# Redesigning a minibinder for a PEP-CTERM sorting domain-containing protein

Our target is a PEP-CTERM sorting domain-containing protein from Coelosphaeriaceae.

Target sequence: MTNLLANFIKYSTIGGATLMCLTLLSQPAQAILVTVNSTQYDVTAFNGNYNDNASKFATPANGGLMPWYGNQTLTEQFALAVYNLTPTNGGLADNNTLGVGPLFARASETFSSDRSSFLLVLTSSISINSVNSGYPVGQVVYYAPYSDSNASYAIATAVPWETDAVSVIGSTFLFAGGVWTKRKLAKPLNKD

Starting minibinder: MKRPYNLLERILYQQLKELFEYYKNGEIDEEVLMEVIDFFYEEFGLEPDTFEEIAEEAREEVEQ

Here is the predicted structure of the unmutated complex.
Amino acid sequence: MTNLLANFIKYSTIGGATLMCLTLLSQPAQAILVTVNSTQYDVTAFNGNYNDNASKFATPANGGLMPWYGNQTLTEQFALAVYNLTPTNGGLADNNTLGVGPLFARASETFSSDRSSFLLVLTSSISINSVNSGYPVGQVVYYAPYSDSNASYAIATAVPWETDAVSVIGSTFLFAGGVWTKRKLAKPLNKD
Amino acid sequence: MKRPYNLLERILYQQLKELFEYYKNGEIDEEVLMEVIDFFYEEFGLEPDTFEEIAEEAREEVEQ
């Protein structure tokens, strides 16, 4: 039967070992740390649509920023881990009109004819407002935004453990110096 | 709406309203519209009569 729709109603099941690493007090960048399956991730949210951001909608192995992409169970684990942070969703931008937190995209579905084409982004999120979402607060909600619809979408980057974190900080400093120089030289013309 | 929708039905109603708006605006054609409707039918798992009722109400709302 319809597997995706069956998940709309059931309460989320906590699977795997999830540990939270709360270092947000020293990091003003709206990134939050979550642990899923013994790996730490920096999770952020951006407001945009699929059409303008398509490269982000894939796993890192495929060049994207969504480690959960293609995996419904993992997507729900990330959504619940983020929801359980304090404040709710770690303060990441939510989707107020939908009554849910940031959307965790797991797939896309394309429909086409010789005259038109249409794309749905299949997502999971967690209800934060039962009036707007139609679900009890804390429940997994499935939503399929259209590819040109703006929403708050979650993305993540794996964080290396302590020794690698020191190495990443040093490399980021050297790389940022080079990137800053390129940005100054490649800055687009600013038009009024 | 003719009756209160439960939570799943309300999500479907809103999705179908947006879909019919795309069709009304000429952004998708009838072939794509029907394929997406069929996708929602399979994904929501509602009884056929219930799905049809919600879809008709969504269509009517957009066309008003």

Every structure here, and every verdict on whether binding strengthens, weakens or holds, is computed rather than measured.

## Q15N

We begin in the binder's first helix. Gln15 rests against the target's Tyr143 and hydrogen-bonds to it and to the backbone of Ala144, while its own backbone bonds to Tyr146. The replacement is asparagine.

Predicted affinity falls, so the starting design remains our incumbent, the best so far. The mutant cannot be placed reliably on the target. Asparagine keeps the amide but is one carbon shorter, and probably cannot reach the same partners.

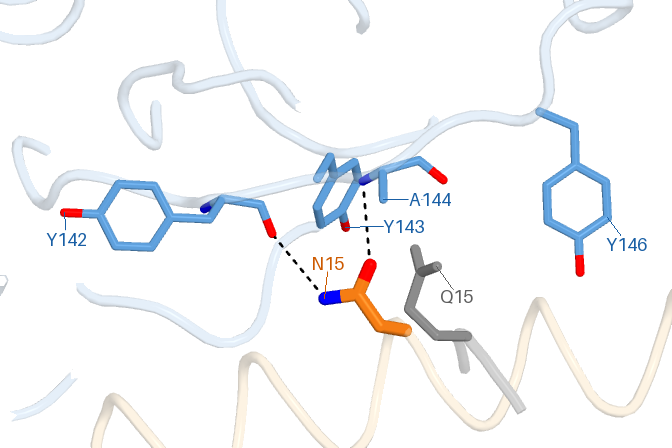
Q15N near the target's Tyr142, Tyr143, Ala144 and Tyr146, with the old side chain gray, the new one orange and target residues blue. Only one of the repeated predictions is pictured each time, with dashes for its possible hydrogen bonds; the text follows the consensus of the predictions, so the two can differ.

## L19F/E35K

Next, a replacement in each helix. The binder's Leu19 touches the target's Phe118 and makes a backbone hydrogen bond to Tyr146; Glu35, in the second helix, only grazes the target's Phe111 and Ser112.

The pair lowers predicted affinity and is dropped. No dependable binding mode emerges, and this mutant alone cannot tell us whether the larger ring, the reversed charge or both are responsible.

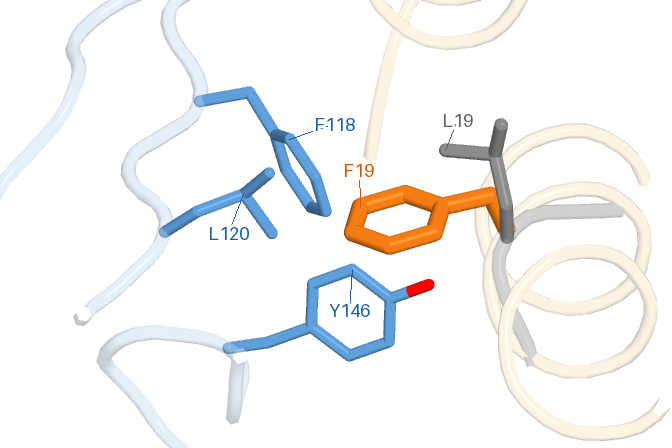
L19F, overlaid on the earlier design's pose, with the target's Phe118, Leu120 and Tyr146.

## E21R

Now consider a charge reversal at the binder's Glu21, a first-helix residue with no lasting contact with the target.

Predicted affinity holds level, and we keep the incumbent. Arginine finds no regular partner either, which presumably explains why the sign of the charge matters so little.

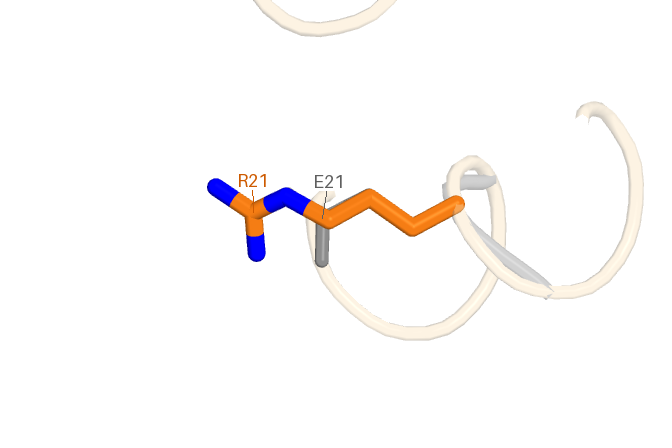
E21R, with the old binder overlaid on the new pose and no target residue near enough to draw.

## Q14M

The binder's Gln14, in the same helix, also lacks a consistent partner. Here it becomes the more hydrophobic methionine.

There is no appreciable change in predicted affinity, and the incumbent stays. The pose shifts, but Met14 forms no stable contact, so its hydrophobic surface seems to go unused.

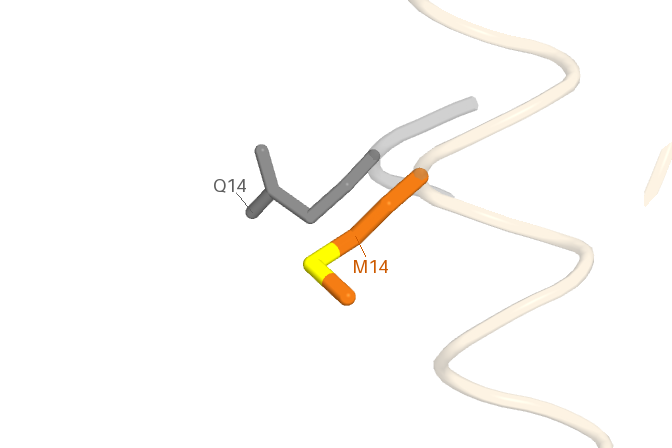
Q14M, with no target residue close enough to show.

## L8E/E35Q

This mutant adds a charge in one helix and removes one from the other. The binder's Leu8 lies against the target's Ile9, while Glu35 sits at the fringe of Phe111 and Ser112.

Predicted affinity rises, and we have a new incumbent. Glu8 just brushes the target's Tyr135. Gln35 settles against Phe111 and hydrogen-bonds to the backbone of Ser112, although the binder's Val36 loses touch with Phe118. A neutral amide may suit that aromatic neighborhood better than a carboxylate, but we cannot divide the credit between the replacements.

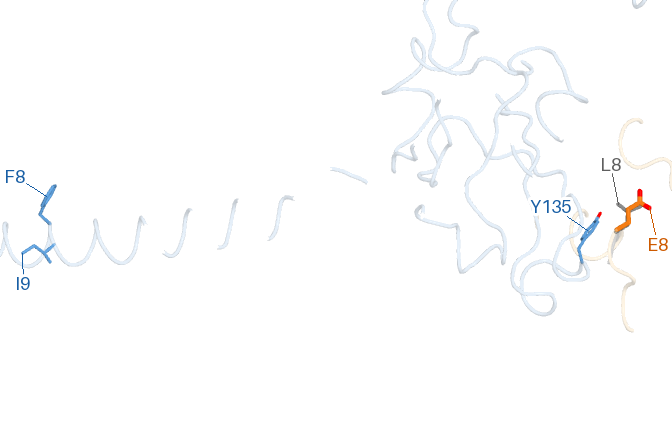
L8E with the target's Phe8, Ile9 and Tyr135.

## L19F

We return to phenylalanine at binder position 19, this time alone. In the incumbent, Leu19 nestles against the target's Phe118 and Tyr146.

Predicted affinity falls sharply, so leucine stays. The complex no longer has a trustworthy arrangement. My reading is that the space beside those rings accommodates leucine but not a bulkier, rigid side chain, which may also have hurt the earlier double mutant.

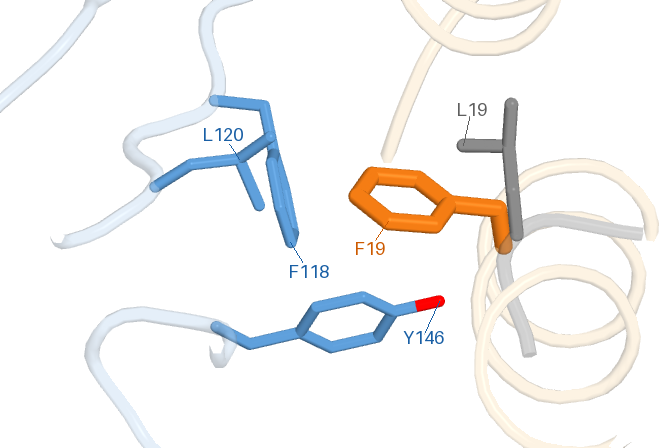
L19F beside the target's Phe118, Leu120 and Tyr146.

## Y22R

Further along the first helix, the binder's Tyr22 contacts the target's Phe118, Tyr146 and Asp148, and hydrogen-bonds to that aspartate. We put arginine in its place.

The mutant is about even with the incumbent in predicted affinity and is not adopted. Arg22 still lies against both rings and forms a salt bridge with Asp148, while the binder's Val36 regains Phe118. Apparently either residue can cover the aromatics and offer a polar tip to the acid.

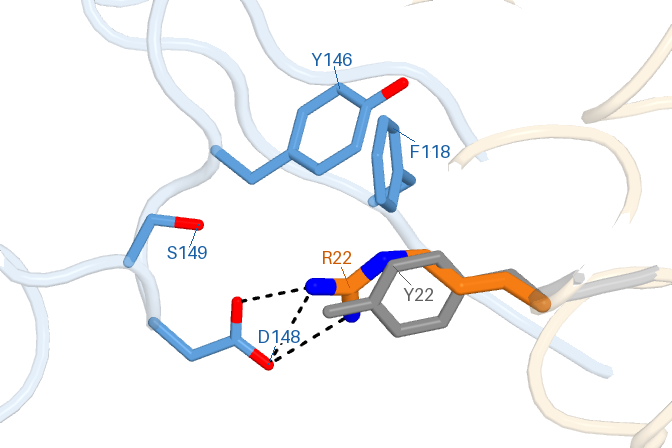
Y22R with the target's Phe118, Tyr146, Asp148 and Ser149, the old binder overlaid on the new pose.

## D29Y

Let's move to the loop between the binder's helices. Asp29 hydrogen-bonds to the target's Ser113 and Ser116, and also bonds to Ser116 through its own backbone. It becomes tyrosine.

The result is a large fall in predicted affinity, and aspartate is retained. The mutant has no convincing pose. A compact carboxylate is well suited to accepting bonds from serines, and a large ring probably cannot reproduce that geometry.

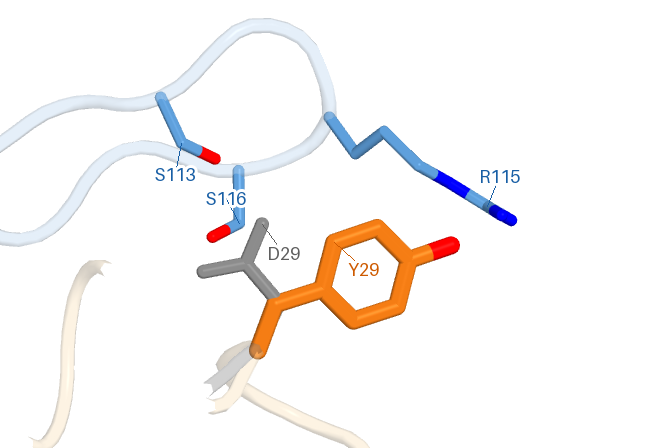
D29Y, overlaid on the earlier design's pose, near the target's Ser113, Arg115 and Ser116.

## F40G

In the binder's second helix, Phe40 leans on the target's Leu120. Glycine removes that side chain altogether.

Predicted affinity falls steeply, and we keep phenylalanine. Where this mutant would sit is uncertain. Glycine gives up a hydrophobic contact and also tends to destabilize helices, so both the interface and the binder's fold may suffer.

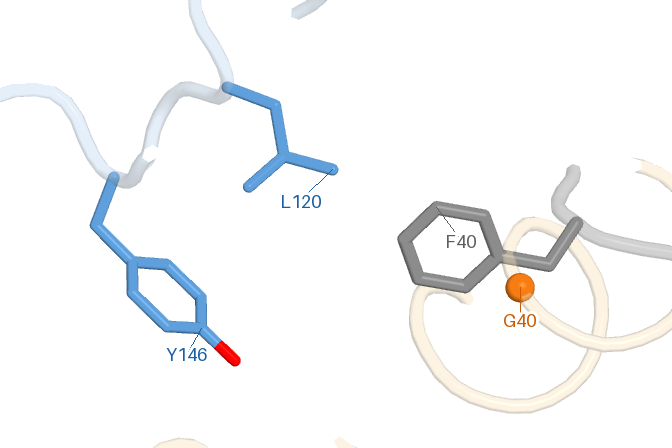
F40G with the target's Leu120 and Tyr146.

## L19W

Back to the binder's Leu19 and its target neighbors, Phe118 and Tyr146. This time the replacement is tryptophan.

Down goes predicted affinity, by a wide margin, and the incumbent stands. As with phenylalanine, no reliable complex is found. Both aromatic replacements point to the same inference: this site has limited room.

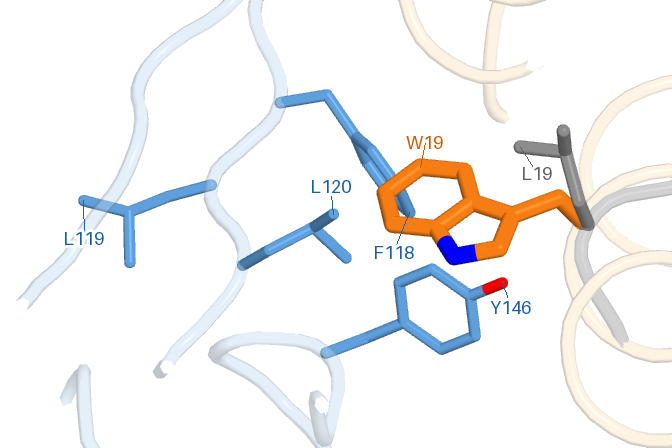
L19W, overlaid on the earlier design's pose, with the target's Phe118, Leu119, Leu120 and Tyr146.

## V36I

The binder's Val36, in the second helix, currently touches the target's Phe111. Isoleucine extends it by one carbon.

With this replacement predicted affinity rises, and we carry it forward. Ile36 reaches Phe118 and Leu120 as well as Phe111. Elsewhere, the binder's Leu7 picks up the target's Val131, and its Phe39 picks up Ala144. The extra carbon likely fills spare space against the target's hydrophobic strands.

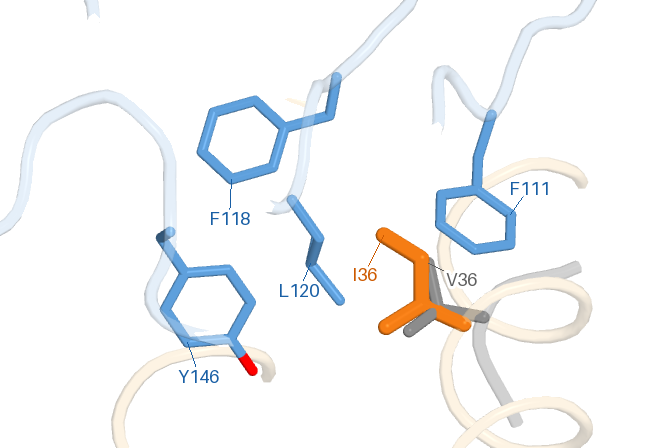
V36I among the target's Phe111, Phe118, Leu120 and Tyr146.

## R10F/E31L

Here two charged binder residues become hydrophobic. Arg10, in the first helix, has no persistent target contact in the incumbent; Glu31, in the second, rests against the target's Ser113.

Together they bring a large fall in predicted affinity, and neither is kept. Phe10 finds no regular partner, and Leu31 still meets Ser113. The binder's Ile36 loses the target's Leu120, and its Phe39 loses Ala144. The second helix may be seated less well, but the local contacts do not explain so large an effect or single out either replacement.

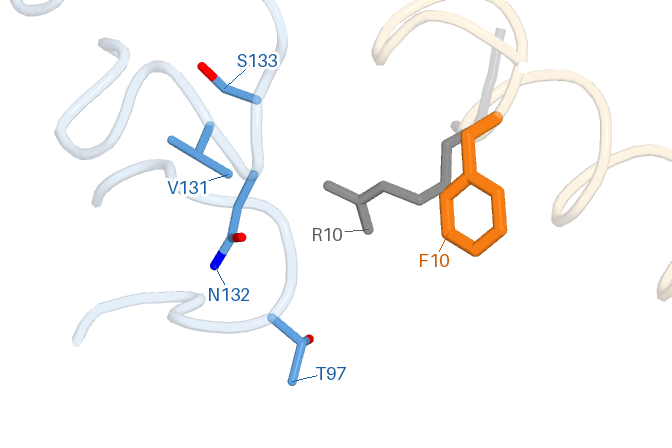
R10F near the target's Thr97, Val131, Asn132 and Ser133.

## E8Q

We revisit binder position 8, where glutamate makes only glancing contact with the target's Tyr135. Glutamine is similar in size but uncharged.

Predicted affinity rises, making this mutant the incumbent. Gln8 lies along the target's Tyr142 and hydrogen-bonds to its backbone. Nearby, the binder's Asn6 gains Tyr135, and Leu7 trades Val131 and Gly134 for Ser127 and Tyr135; farther away, the binder's Phe39 releases Ala144. An amide can donate a hydrogen bond where a carboxylate cannot, which may anchor this end of the helix.

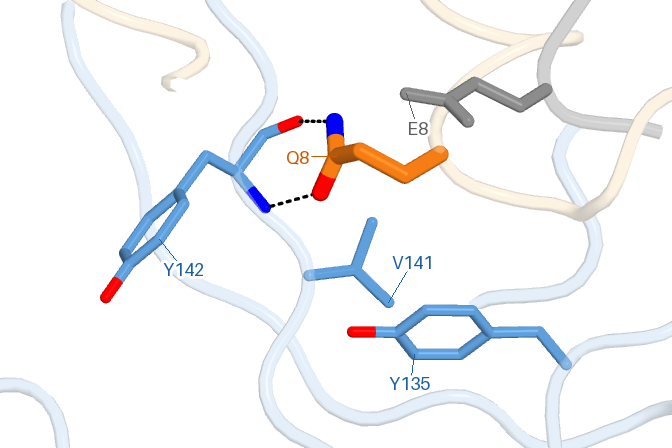
E8Q with the target's Tyr135, Val141 and Tyr142.

## I11L

One helical turn along, the binder's Ile11 sits against the target's Tyr143. We swap in its isomer, leucine.

Predicted affinity is essentially unchanged, so isoleucine remains. Leu11 keeps Tyr143 and adds the target's Leu98 and Val141. Notice that more neighbors need not mean tighter predicted binding; the two shapes probably bury similar surface.

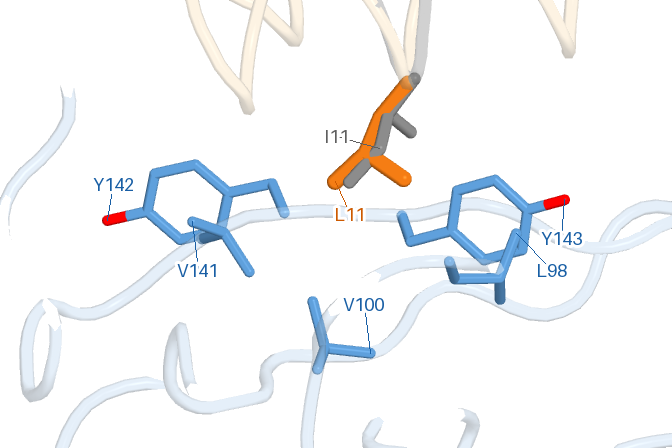
I11L among the target's Leu98, Val100, Val141, Tyr142 and Tyr143.

## N6L

Just before the first helix, the binder's loop residue Asn6 touches the target's Tyr135. It becomes leucine.

This leaves predicted affinity about where it was, and the incumbent with it. Leu6 only skims Tyr135, but the binder's Arg10 now meets that ring, and its Phe44 meets the target's Tyr142. These gains and losses may simply cancel.

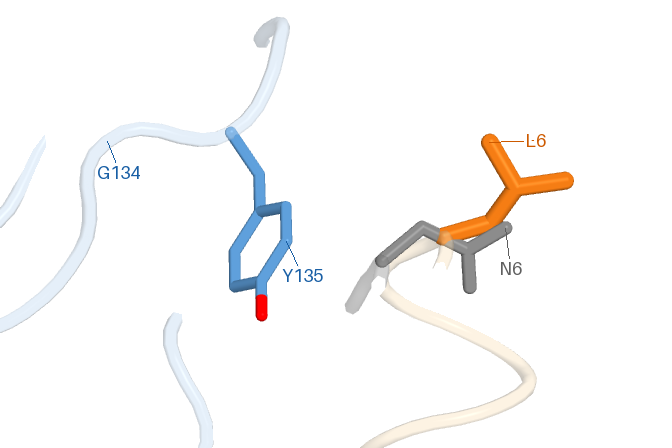
N6L beside the target's Gly134 and Tyr135.

## Q8M

Now methionine replaces the binder's Gln8, which contacts the target's Tyr142 and bonds to its backbone.

Predicted affinity falls, and glutamine keeps its place. Met8 lies against Tyr135 instead, while the binder's Asn6 and Leu7 both lose that tyrosine, and Leu7 loses Ser127 too. Methionine is neutral and similarly long, but cannot donate the hydrogen bond. That suggests glutamine's advantage over glutamate involves the amide itself, beyond removing a charge.

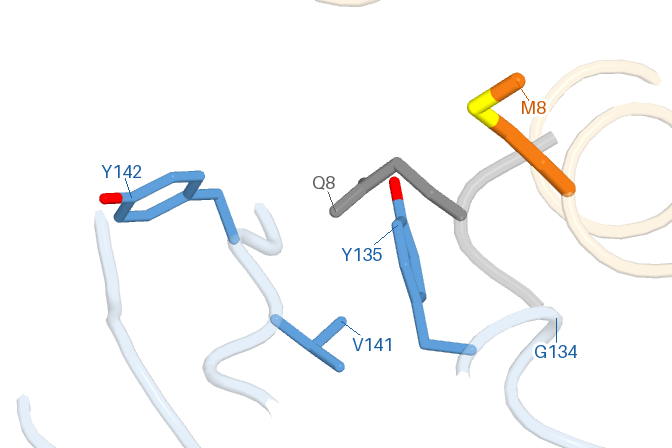
Q8M with the target's Gly134, Tyr135, Val141 and Tyr142.

## E18W

In the first helix, the binder's Glu18 lies against the target's Tyr146. The replacement is tryptophan.

We see predicted affinity fall a long way, and the mutant is set aside. Trp18 contacts the target's Tyr143 instead. The binder's Leu7 gains Gly134 and its Ile11 gains Tyr135, but Asn6 loses Tyr135, Leu7 loses Ser127, and Gln8 loses its bond to Tyr142. The bulky ring plausibly displaces the helix, disturbing contacts several turns away.

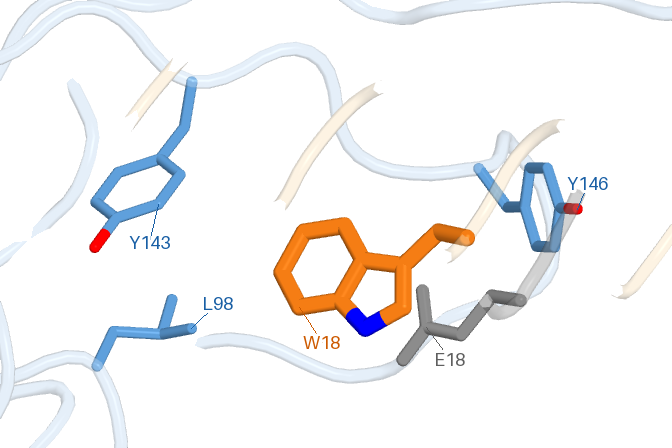
E18W near the target's Leu98, Tyr143 and Tyr146.

## Q35L

In the second helix, the binder's Gln35 touches the target's Phe111 and hydrogen-bonds to the backbone of Ser112. We try leucine.

Predicted affinity neither rises nor falls appreciably, so glutamine stays. Leu35 keeps Phe111 but gives up the hydrogen bond. Meanwhile, the binder's Leu19 gains a backbone bond to the target's Tyr146, and its Phe44 gains Tyr142. The Ser112 bond therefore looks dispensable, perhaps offset by hydrophobic contact and those adjustments.

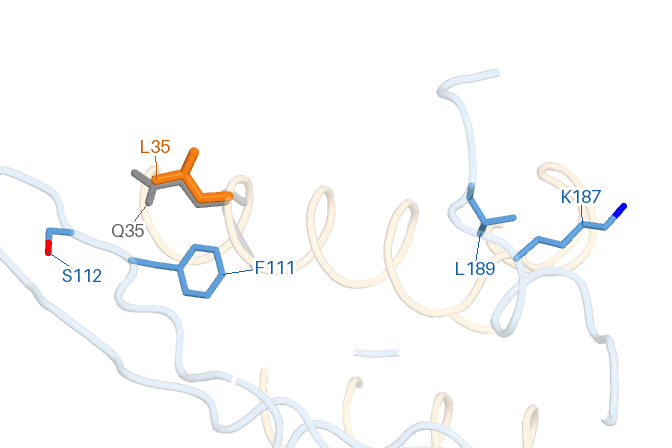
Q35L with the target's Phe111, Ser112, Lys187 and Leu189.

## What this target wants from a binder

The best design overall is L8Q/E35Q/V36I relative to the start, with much higher predicted affinity and a confidently modelled interface.

Final sequence: MKRPYNLQERILYQQLKELFEYYKNGEIDEEVLMQIIDFFYEEFGLEPDTFEEIAEEAREEVEQ

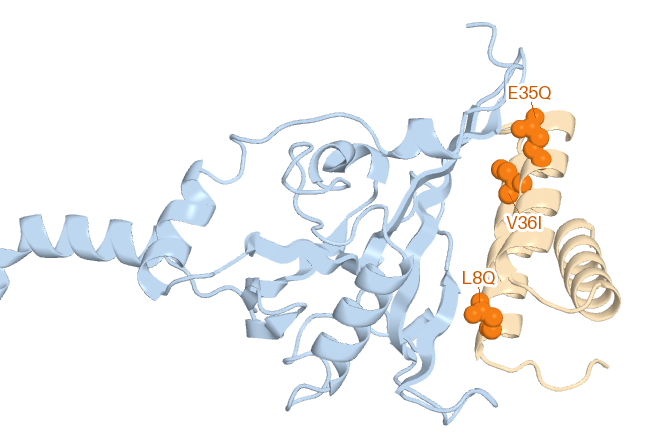
The final complex, with the target pale blue, the binder pale orange and side chains that differ from the start as orange spheres.

So what do the predictions favor? First, well-fitted hydrophobic side chains against the target's Phe111, Phe118, Leu120, Leu122 and Tyr146. On the binder, that means leucine at 19, isoleucine at 36 and phenylalanine at 40, alongside Val32 and Phe39, which contact this surface but were never varied.

Second, they favor polar groups with the right reach: the binder's Gln8 and Gln15 for the target backbone at Tyr142 and Ala144, and its Asp29 for the serine-rich loop, where it also forms a salt bridge with the target's Arg115 in the final model.

There is latitude elsewhere on the binder: tyrosine or arginine at 22, glutamine or leucine at 35, and isoleucine or leucine at 11. The replacements at 6, 14 and 21 make little difference.

The predictions argue against aromatic bulk at binder positions 18, 19 and 29, shortening Gln15, losing the amide at 8, stripping away Phe40, and making 10 and 31 hydrophobic together. They favor filling small gaps while keeping those polar anchors in place.